User: The target is bacterial large ribosomal subunit protein bL17.

Target sequence: MRHRNSGRRFDMDSTQRKAMFRNLVTSLVLHGSIRTTEERAKELRKVADRLVTIGKSAPSIEGLEGEALAKAKALRVNAIRRARQVLMDGEAVNVLFREVAPRLQTRAGGYTRVIKAGLRPGDSARMAVIQLVEAVEG

Starting antibody Fv: VH: QVQLVQSGAEVKKPGASVKVSCKASGYYSKKGMVHWVRQAPGQRPEWMGWIIVYDGETKYSQKFQDRVNLTRDTSASTVFMELINLRFEDTAIYYCIRGPYHSPWGQGTLVTVSS VL: EIVLTQSPLSLPVTLGQPASISCRSSQDLVDDDGDNWLNWFQQRPGQSPRRLIYKASNRDSGVPDRFSGSGSGTDFTLRISRVEAEDIGVYYCMQHVELSLTFGQGTRLEIK

Computed backbone of the complex, before any changes:
Amino acid sequence: MRHRNSGRRFDMDSTQRKAMFRNLVTSLVLHGSIRTTEERAKELRKVADRLVTIGKSAPSIEGLEGEALAKAKALRVNAIRRARQVLMDGEAVNVLFREVAPRLQTRAGGYTRVIKAGLRPGDSARMAVIQLVEAVEG
Amino acid sequence: QVQLVQSGAEVKKPGASVKVSCKASGYYSKKGMVHWVRQAPGQRPEWMGWIIVYDGETKYSQKFQDRVNLTRDTSASTVFMELINLRFEDTAIYYCIRGPYHSPWGQGTLVTVSS
Amino acid sequence: EIVLTQSPLSLPVTLGQPASISCRSSQDLVDDDGDNWLNWFQQRPGQSPRRLIYKASNRDSGVPDRFSGSGSGTDFTLRISRVEAEDIGVYYCMQHVELSLTFGQGTRLEIK
């Protein structure tokens, strides 16, 4: 059943964990780079990569007419609906579709980078910065 | 596109301080992280520190940690680098760089330390 | 601290001929995903550095295809297939596998 522990360890239940990752990915989309624990950053990249893939599934409507335009609009509505199931902030949804996804259209995958950032004082938790990729951004 | 516009050149005496601003303009003006490097005449760029814009978290190079302070004003999309107790060898061009991909760089701010 | 060592430090070249610049790192620049986090920058006189190559081998937007990067791990090379007058300047490698950035010493490219 459960007890296969494929994720990072936590004392939280699955609902609390899901809400935490939704908050983290929302912050990542809004801010481009965030600091969190190394374990959370590595798990967050899975959520972020899926979300960027959703964003990229929304086609551009520029220059389209007739049936092609109608189909493109339907695909965009569906992608936005799927993104809203994850992102908690309407501004983050806008950022995903207007900025992040267009920037990454030519990239096949690997939309984040995790960089180790030392230890947090007090509990010595291993910290990291997770960043949305900007490799083709000028 | 992001553009980074820095404050103008400064002339300072030894022992003074300088505060250089770096304003991000354009669509991404409040995101990501900013690095500061300096380049003395004829030398390689030298990393001074970084700041994460949204929460103000910083890290400084060991060489500068006692003299550098990075801050930001998120409402103005601006970060600041302050260097105190200036010495003649602090004469350099100071650059802000939007990380993590390090392009573009600010236009540079010449700080000259002379008596 | 990751140390980058460039060679040569001075590179006189005849227009139209190839140029090659080496960067050696004291540590692997490969992250957990297999990417090499080494950039190449060009600094023309009086200008801020311009990124040419990112992740060891990817040409930045607007960079002529006579520029190419190669290498992995600790050894990296920037090549210019045919040097033009506008290529004069200083070339730096930079690592950002860590957030504390380090640069090579620079290679001054000059026309003979």

Reply: All structures and effects discussed here are computed predictions, untested by experiment.

User: Numbering each chain sequentially, heavy Y54 in CDR-H2 rests against target H31 and I34. What does Y54L do?

Reply: The mutant is predicted to bind worse, so the starting design remains the template. It cannot be placed reliably on the target, leaving its contacts unknown. Leucine may be a poor substitute for the broad aromatic ring.

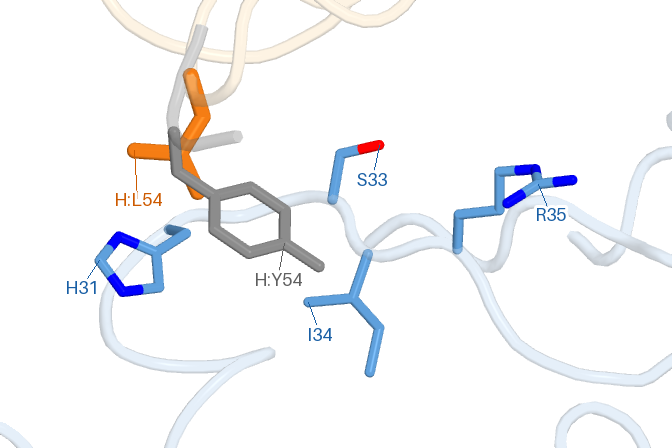
Heavy Y54L, with the old side chain gray, the new one orange, and target H31, S33, I34 and R35 blue. Dashes in these pictures mark polar contacts in a single prediction; the text counts only contacts that most of the models share.

User: Heavy I52, in the same loop, touches target R35. How does I52L fare?

Reply: It is predicted to improve binding and becomes the template. L52 lies against target S33, and heavy M33 gains contact with target V129. Moving the side chain's branch point probably eases the fit against these strands.

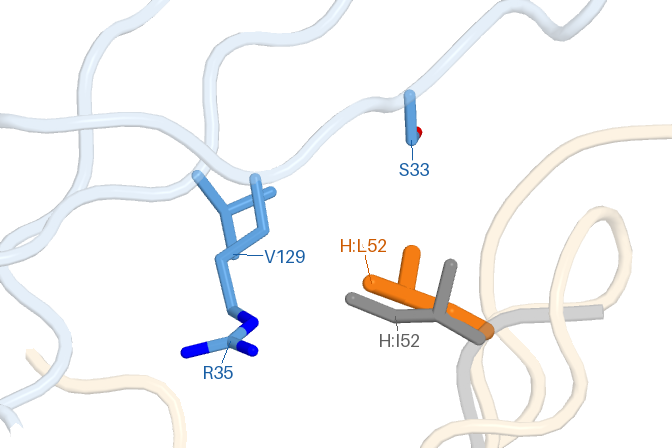
Heavy I52L with target S33, R35 and V129.

User: Heavy G32 in CDR-H1 shares a backbone-to-backbone hydrogen bond with target H31. What about G32Y?

Reply: This comes out behind in the prediction and is dropped. Tyrosine only grazes H31 and the antibody shifts, separating heavy Y28 from target R103 and E134, and heavy Y101 from target E137. Glycine's small size likely lets the backbones meet.

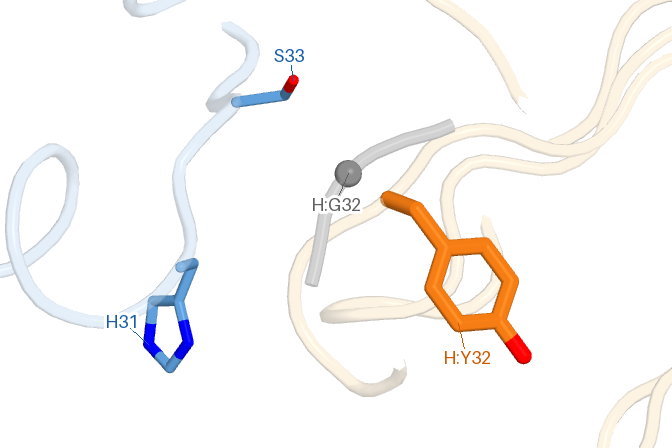
Heavy G32Y with target H31 and S33.

User: Heavy Y101 in CDR-H3 lies against target V133, E134 and E137. What happens with Y101F?

Reply: Predicted binding is about the same, and the template stays. Phenylalanine keeps those contacts, although heavy Y28 loses target R103. The hydroxyl appears dispensable.

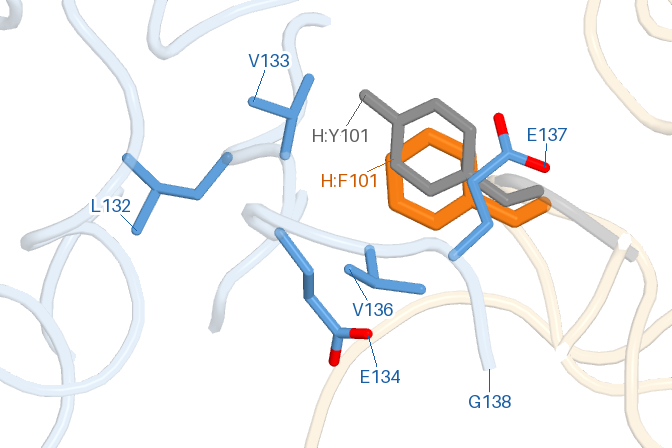
Heavy Y101F with target V133, E134 and E137.

User: And heavy L52F/Y101N, replacing that same tyrosine and the leucine beside target S33?

Reply: The pair is predicted to weaken binding and is not kept. F52 meets target V129, while N101 hydrogen-bonds to target E134 and touches E137. Heavy G32 loses its backbone bond, and heavy Y28 its packing against target R103 and E134. Extra bulk at 52, the missing ring at 101, or both could be responsible.

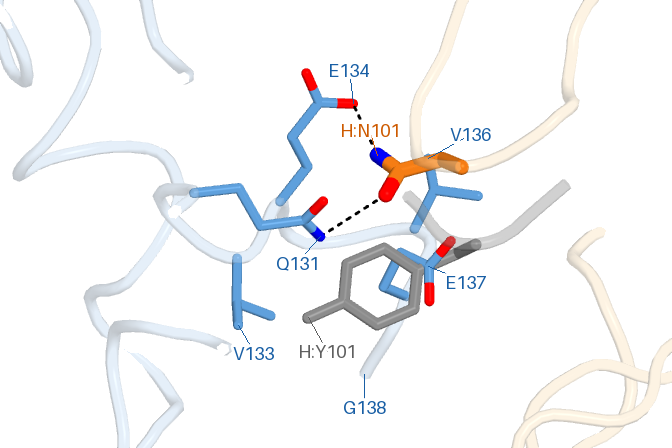
Heavy Y101N with target V133, E134 and E137.

User: In CDR-H1, heavy Y28 touches target R103 and hydrogen-bonds to E134. Nearby, heavy M33 contacts target V129. What does Y28R/M33N give?

Reply: It is predicted to impair binding, so the template stands. R28 forms a salt bridge with E134 but sits near the positive R103, and N33 only brushes target S33 and Q131. Heavy W50 picks up V129 while light L99 loses it. Charge repulsion and poorer hydrophobic packing are both plausible causes.

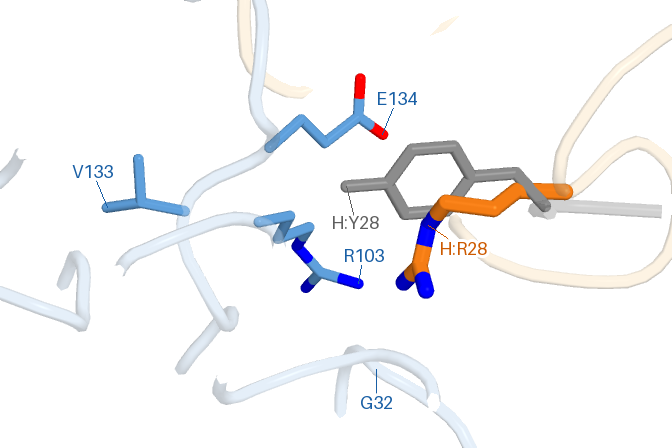
Heavy Y28R with target R103 and E134.

User: Light Y54, in the framework, contacts target E137, and light L99 in CDR-L3 sits against target I115 and V129. How about Y54K/L99Y?

Reply: This mutant is predicted to bind far worse and is discarded. Its placement is too uncertain to read contacts from. Tyrosine might crowd the hydrophobic patch that leucine fits, but the two substitutions cannot be separated here.

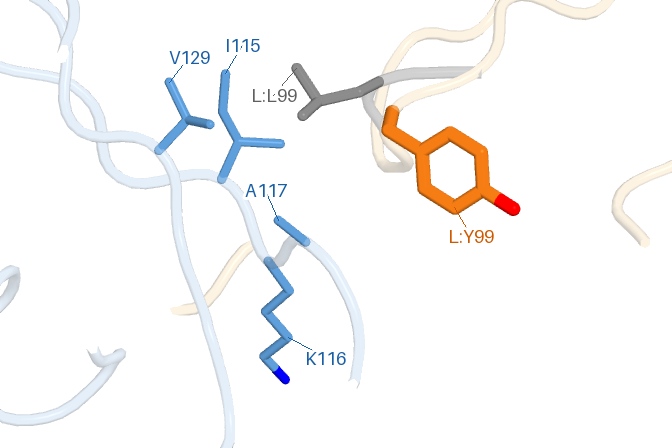
Light L99Y laid onto the template's pose, with target I115, A117 and V129.

User: Light D60 in CDR-L2 makes glancing contact with target V136. What does D60S do?

Reply: It comes out ahead in the prediction and joins the template. Serine has no consistent target partner, and heavy P100 loses contact with target Q131, so the contacts do not explain the gain. Removing a negative charge near the target's acidic tail may help.

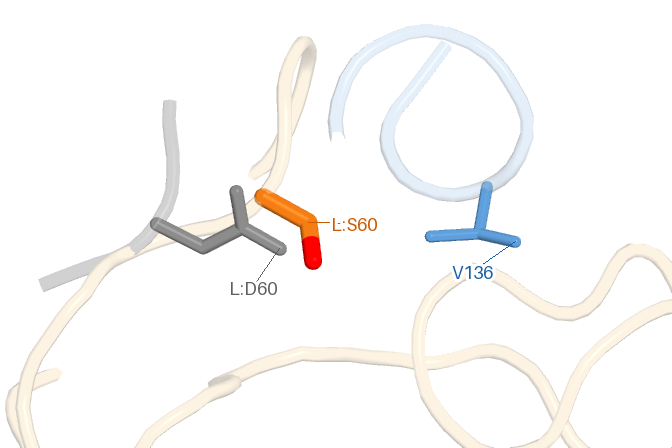
Light D60S with target V136.

User: Light W37 in CDR-L1 lies against target R113. What happens with W37F?

Reply: The substitution is predicted to be severely damaging, so tryptophan stays. Phenylalanine leaves R113 and just reaches target I115. Contacts gained elsewhere do not compensate: heavy P100 with target Q131, light D32 with target K42, and light R51 with the backbone of target E137. The larger indole probably gives arginine a surface that phenylalanine cannot match.

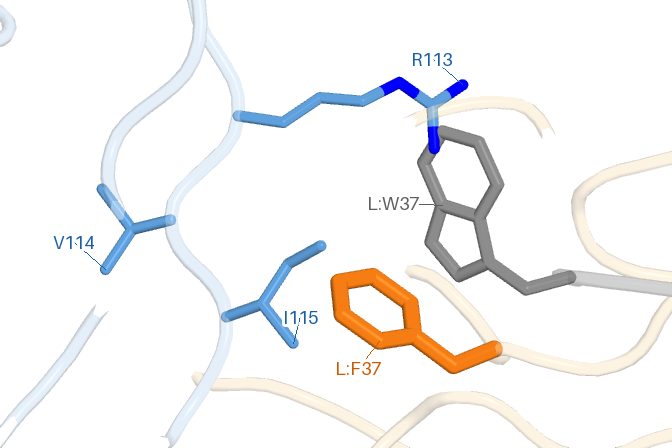
Light W37F with target R113 and I115.

User: What about light Y54G alone, at the tyrosine touching target E137?

Reply: It is predicted to be tolerated, with no real gain, and the template is unchanged. Glycine makes no lasting target contact. Heavy P100 regains target Q131, while heavy Y28 loses its packing against target E134. The ring at light 54 seems to contribute little.

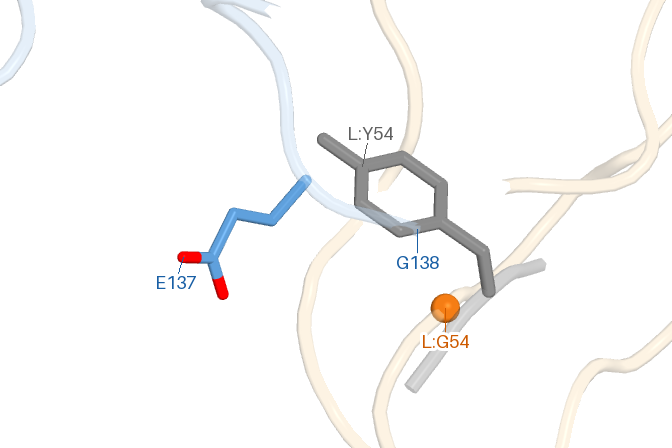
Light Y54G with target E137 and G138.

User: Heavy E57 in CDR-H2 forms a salt bridge with target R35, while heavy G99 in CDR-H3 has no regular target partner. How does E57Y/G99L fare?

Reply: The pair is predicted to strengthen binding, making this the new template. Y57 rests against R35 without the salt bridge, and heavy L99 grazes target Q131. Heavy K31 loses a hydrogen bond to the backbone of target L30, and heavy M33 leaves target V129. The ring may suit arginine's flat charged group, or leucine may steady its loop, but neither can be credited alone.

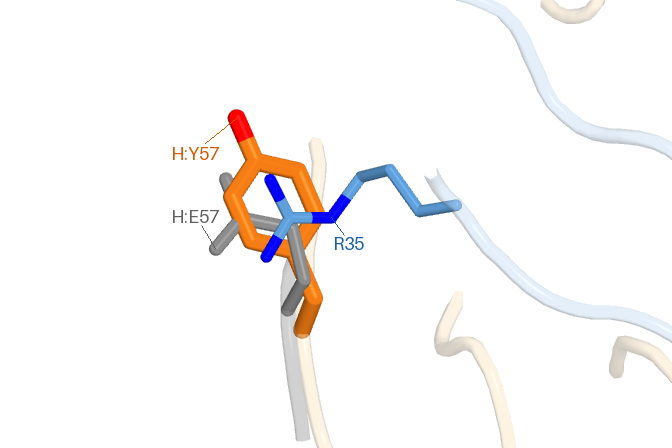
Heavy E57Y with target R35.

User: In this template, heavy D55 in CDR-H2 has a salt bridge to target R35, and heavy Y101 touches target E134. What about D55N/Y101F?

Reply: The mutant comes out level in the prediction and is not adopted. Neither new residue holds a target contact, but heavy Y57 gains a hydrogen bond to R35, which may offset the lost bridge.

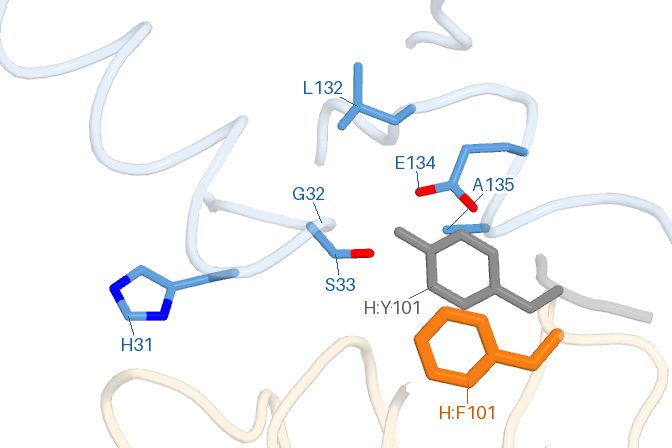
Heavy Y101F with target L132, E134 and A135.

User: Light Y54 now touches target V136 and E137 and hydrogen-bonds to the V136 backbone. What does Y54R do?

Reply: Predicted binding hardly moves, and the template keeps tyrosine. Arginine forms a salt bridge with E137 and a hydrogen bond to its backbone, perhaps too exposed to add much. With glycine and arginine both tolerated here, light L99Y is the likelier cause of the Y54K/L99Y result, though it is not isolated.

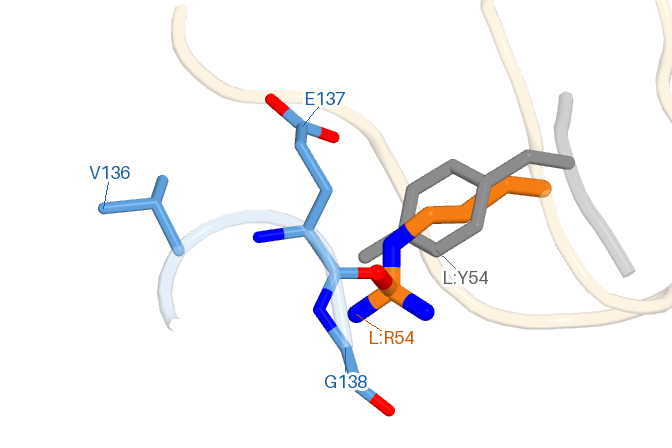
Light Y54R with target V136, E137 and G138.

User: Heavy Y28 lies against target R103 and E134, hydrogen-bonding to the latter. What happens with Y28L?

Reply: It is predicted to bind about as well, leaving the template as it is. Leucine only skims E134, which suggests that the tyrosine's contacts are not essential. The Y28R/M33N result may therefore reflect the added charge or the substitution at heavy 33.

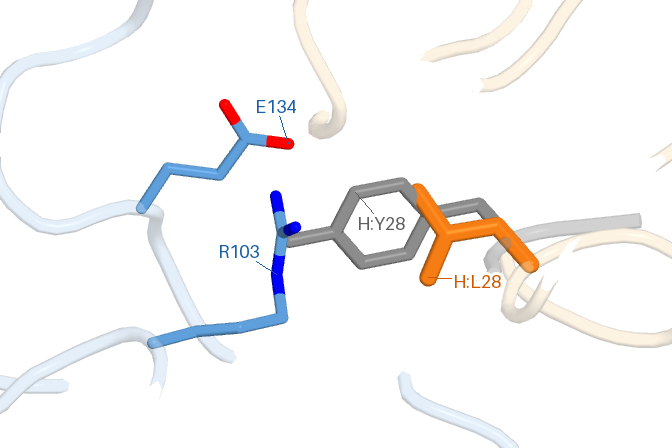
Heavy Y28L with target R103 and E134.

User: Which design is best overall?

Reply: The template carrying heavy I52L/E57Y/G99L and light D60S, which is predicted to bind far better than the start.

Its sequence: VH: QVQLVQSGAEVKKPGASVKVSCKASGYYSKKGMVHWVRQAPGQRPEWMGWILVYDGYTKYSQKFQDRVNLTRDTSASTVFMELINLRFEDTAIYYCIRLPYHSPWGQGTLVTVSS VL: EIVLTQSPLSLPVTLGQPASISCRSSQDLVDDDGDNWLNWFQQRPGQSPRRLIYKASNRSSGVPDRFSGSGSGTDFTLRISRVEAEDIGVYYCMQHVELSLTFGQGTRLEIK

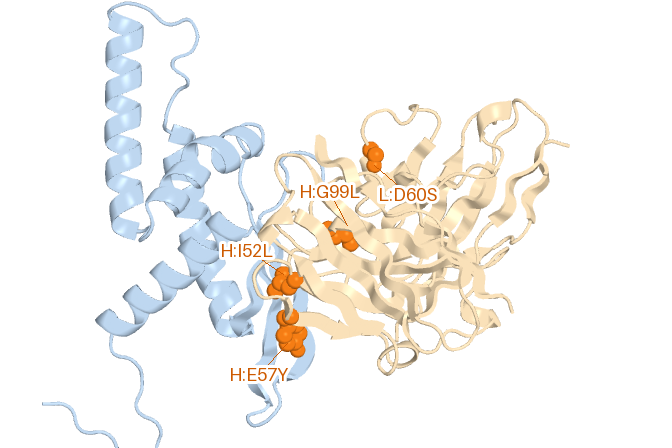
The final complex, with the target pale blue, the antibody pale orange and the substituted side chains as orange spheres.

User: What does this target want from a binder?

Reply: The predictions most clearly favor tryptophan at light 37 against target R113, tyrosine at heavy 54 against target H31 and I34, and glycine at heavy 32, where the backbones meet. They prefer leucine at heavy 52 along target S33 to R35, serine over aspartate at light 60, and heavy Y57 and L99 as a pair. Leucine at light 99 probably suits target I115, A117 and V129.

Modelled salt bridges also join heavy K31 to target E99, and light D32 and D33 to target K42 and R45, though no mutant probes them. Light 54 is permissive, heavy 28 accepts leucine, and heavy 101 accepts phenylalanine. The predictions argue against shrinking the aromatics at light 37 and heavy 54 or adding bulk at heavy 32, and more tentatively against a large ring at light 99 or a positive charge beside target R103.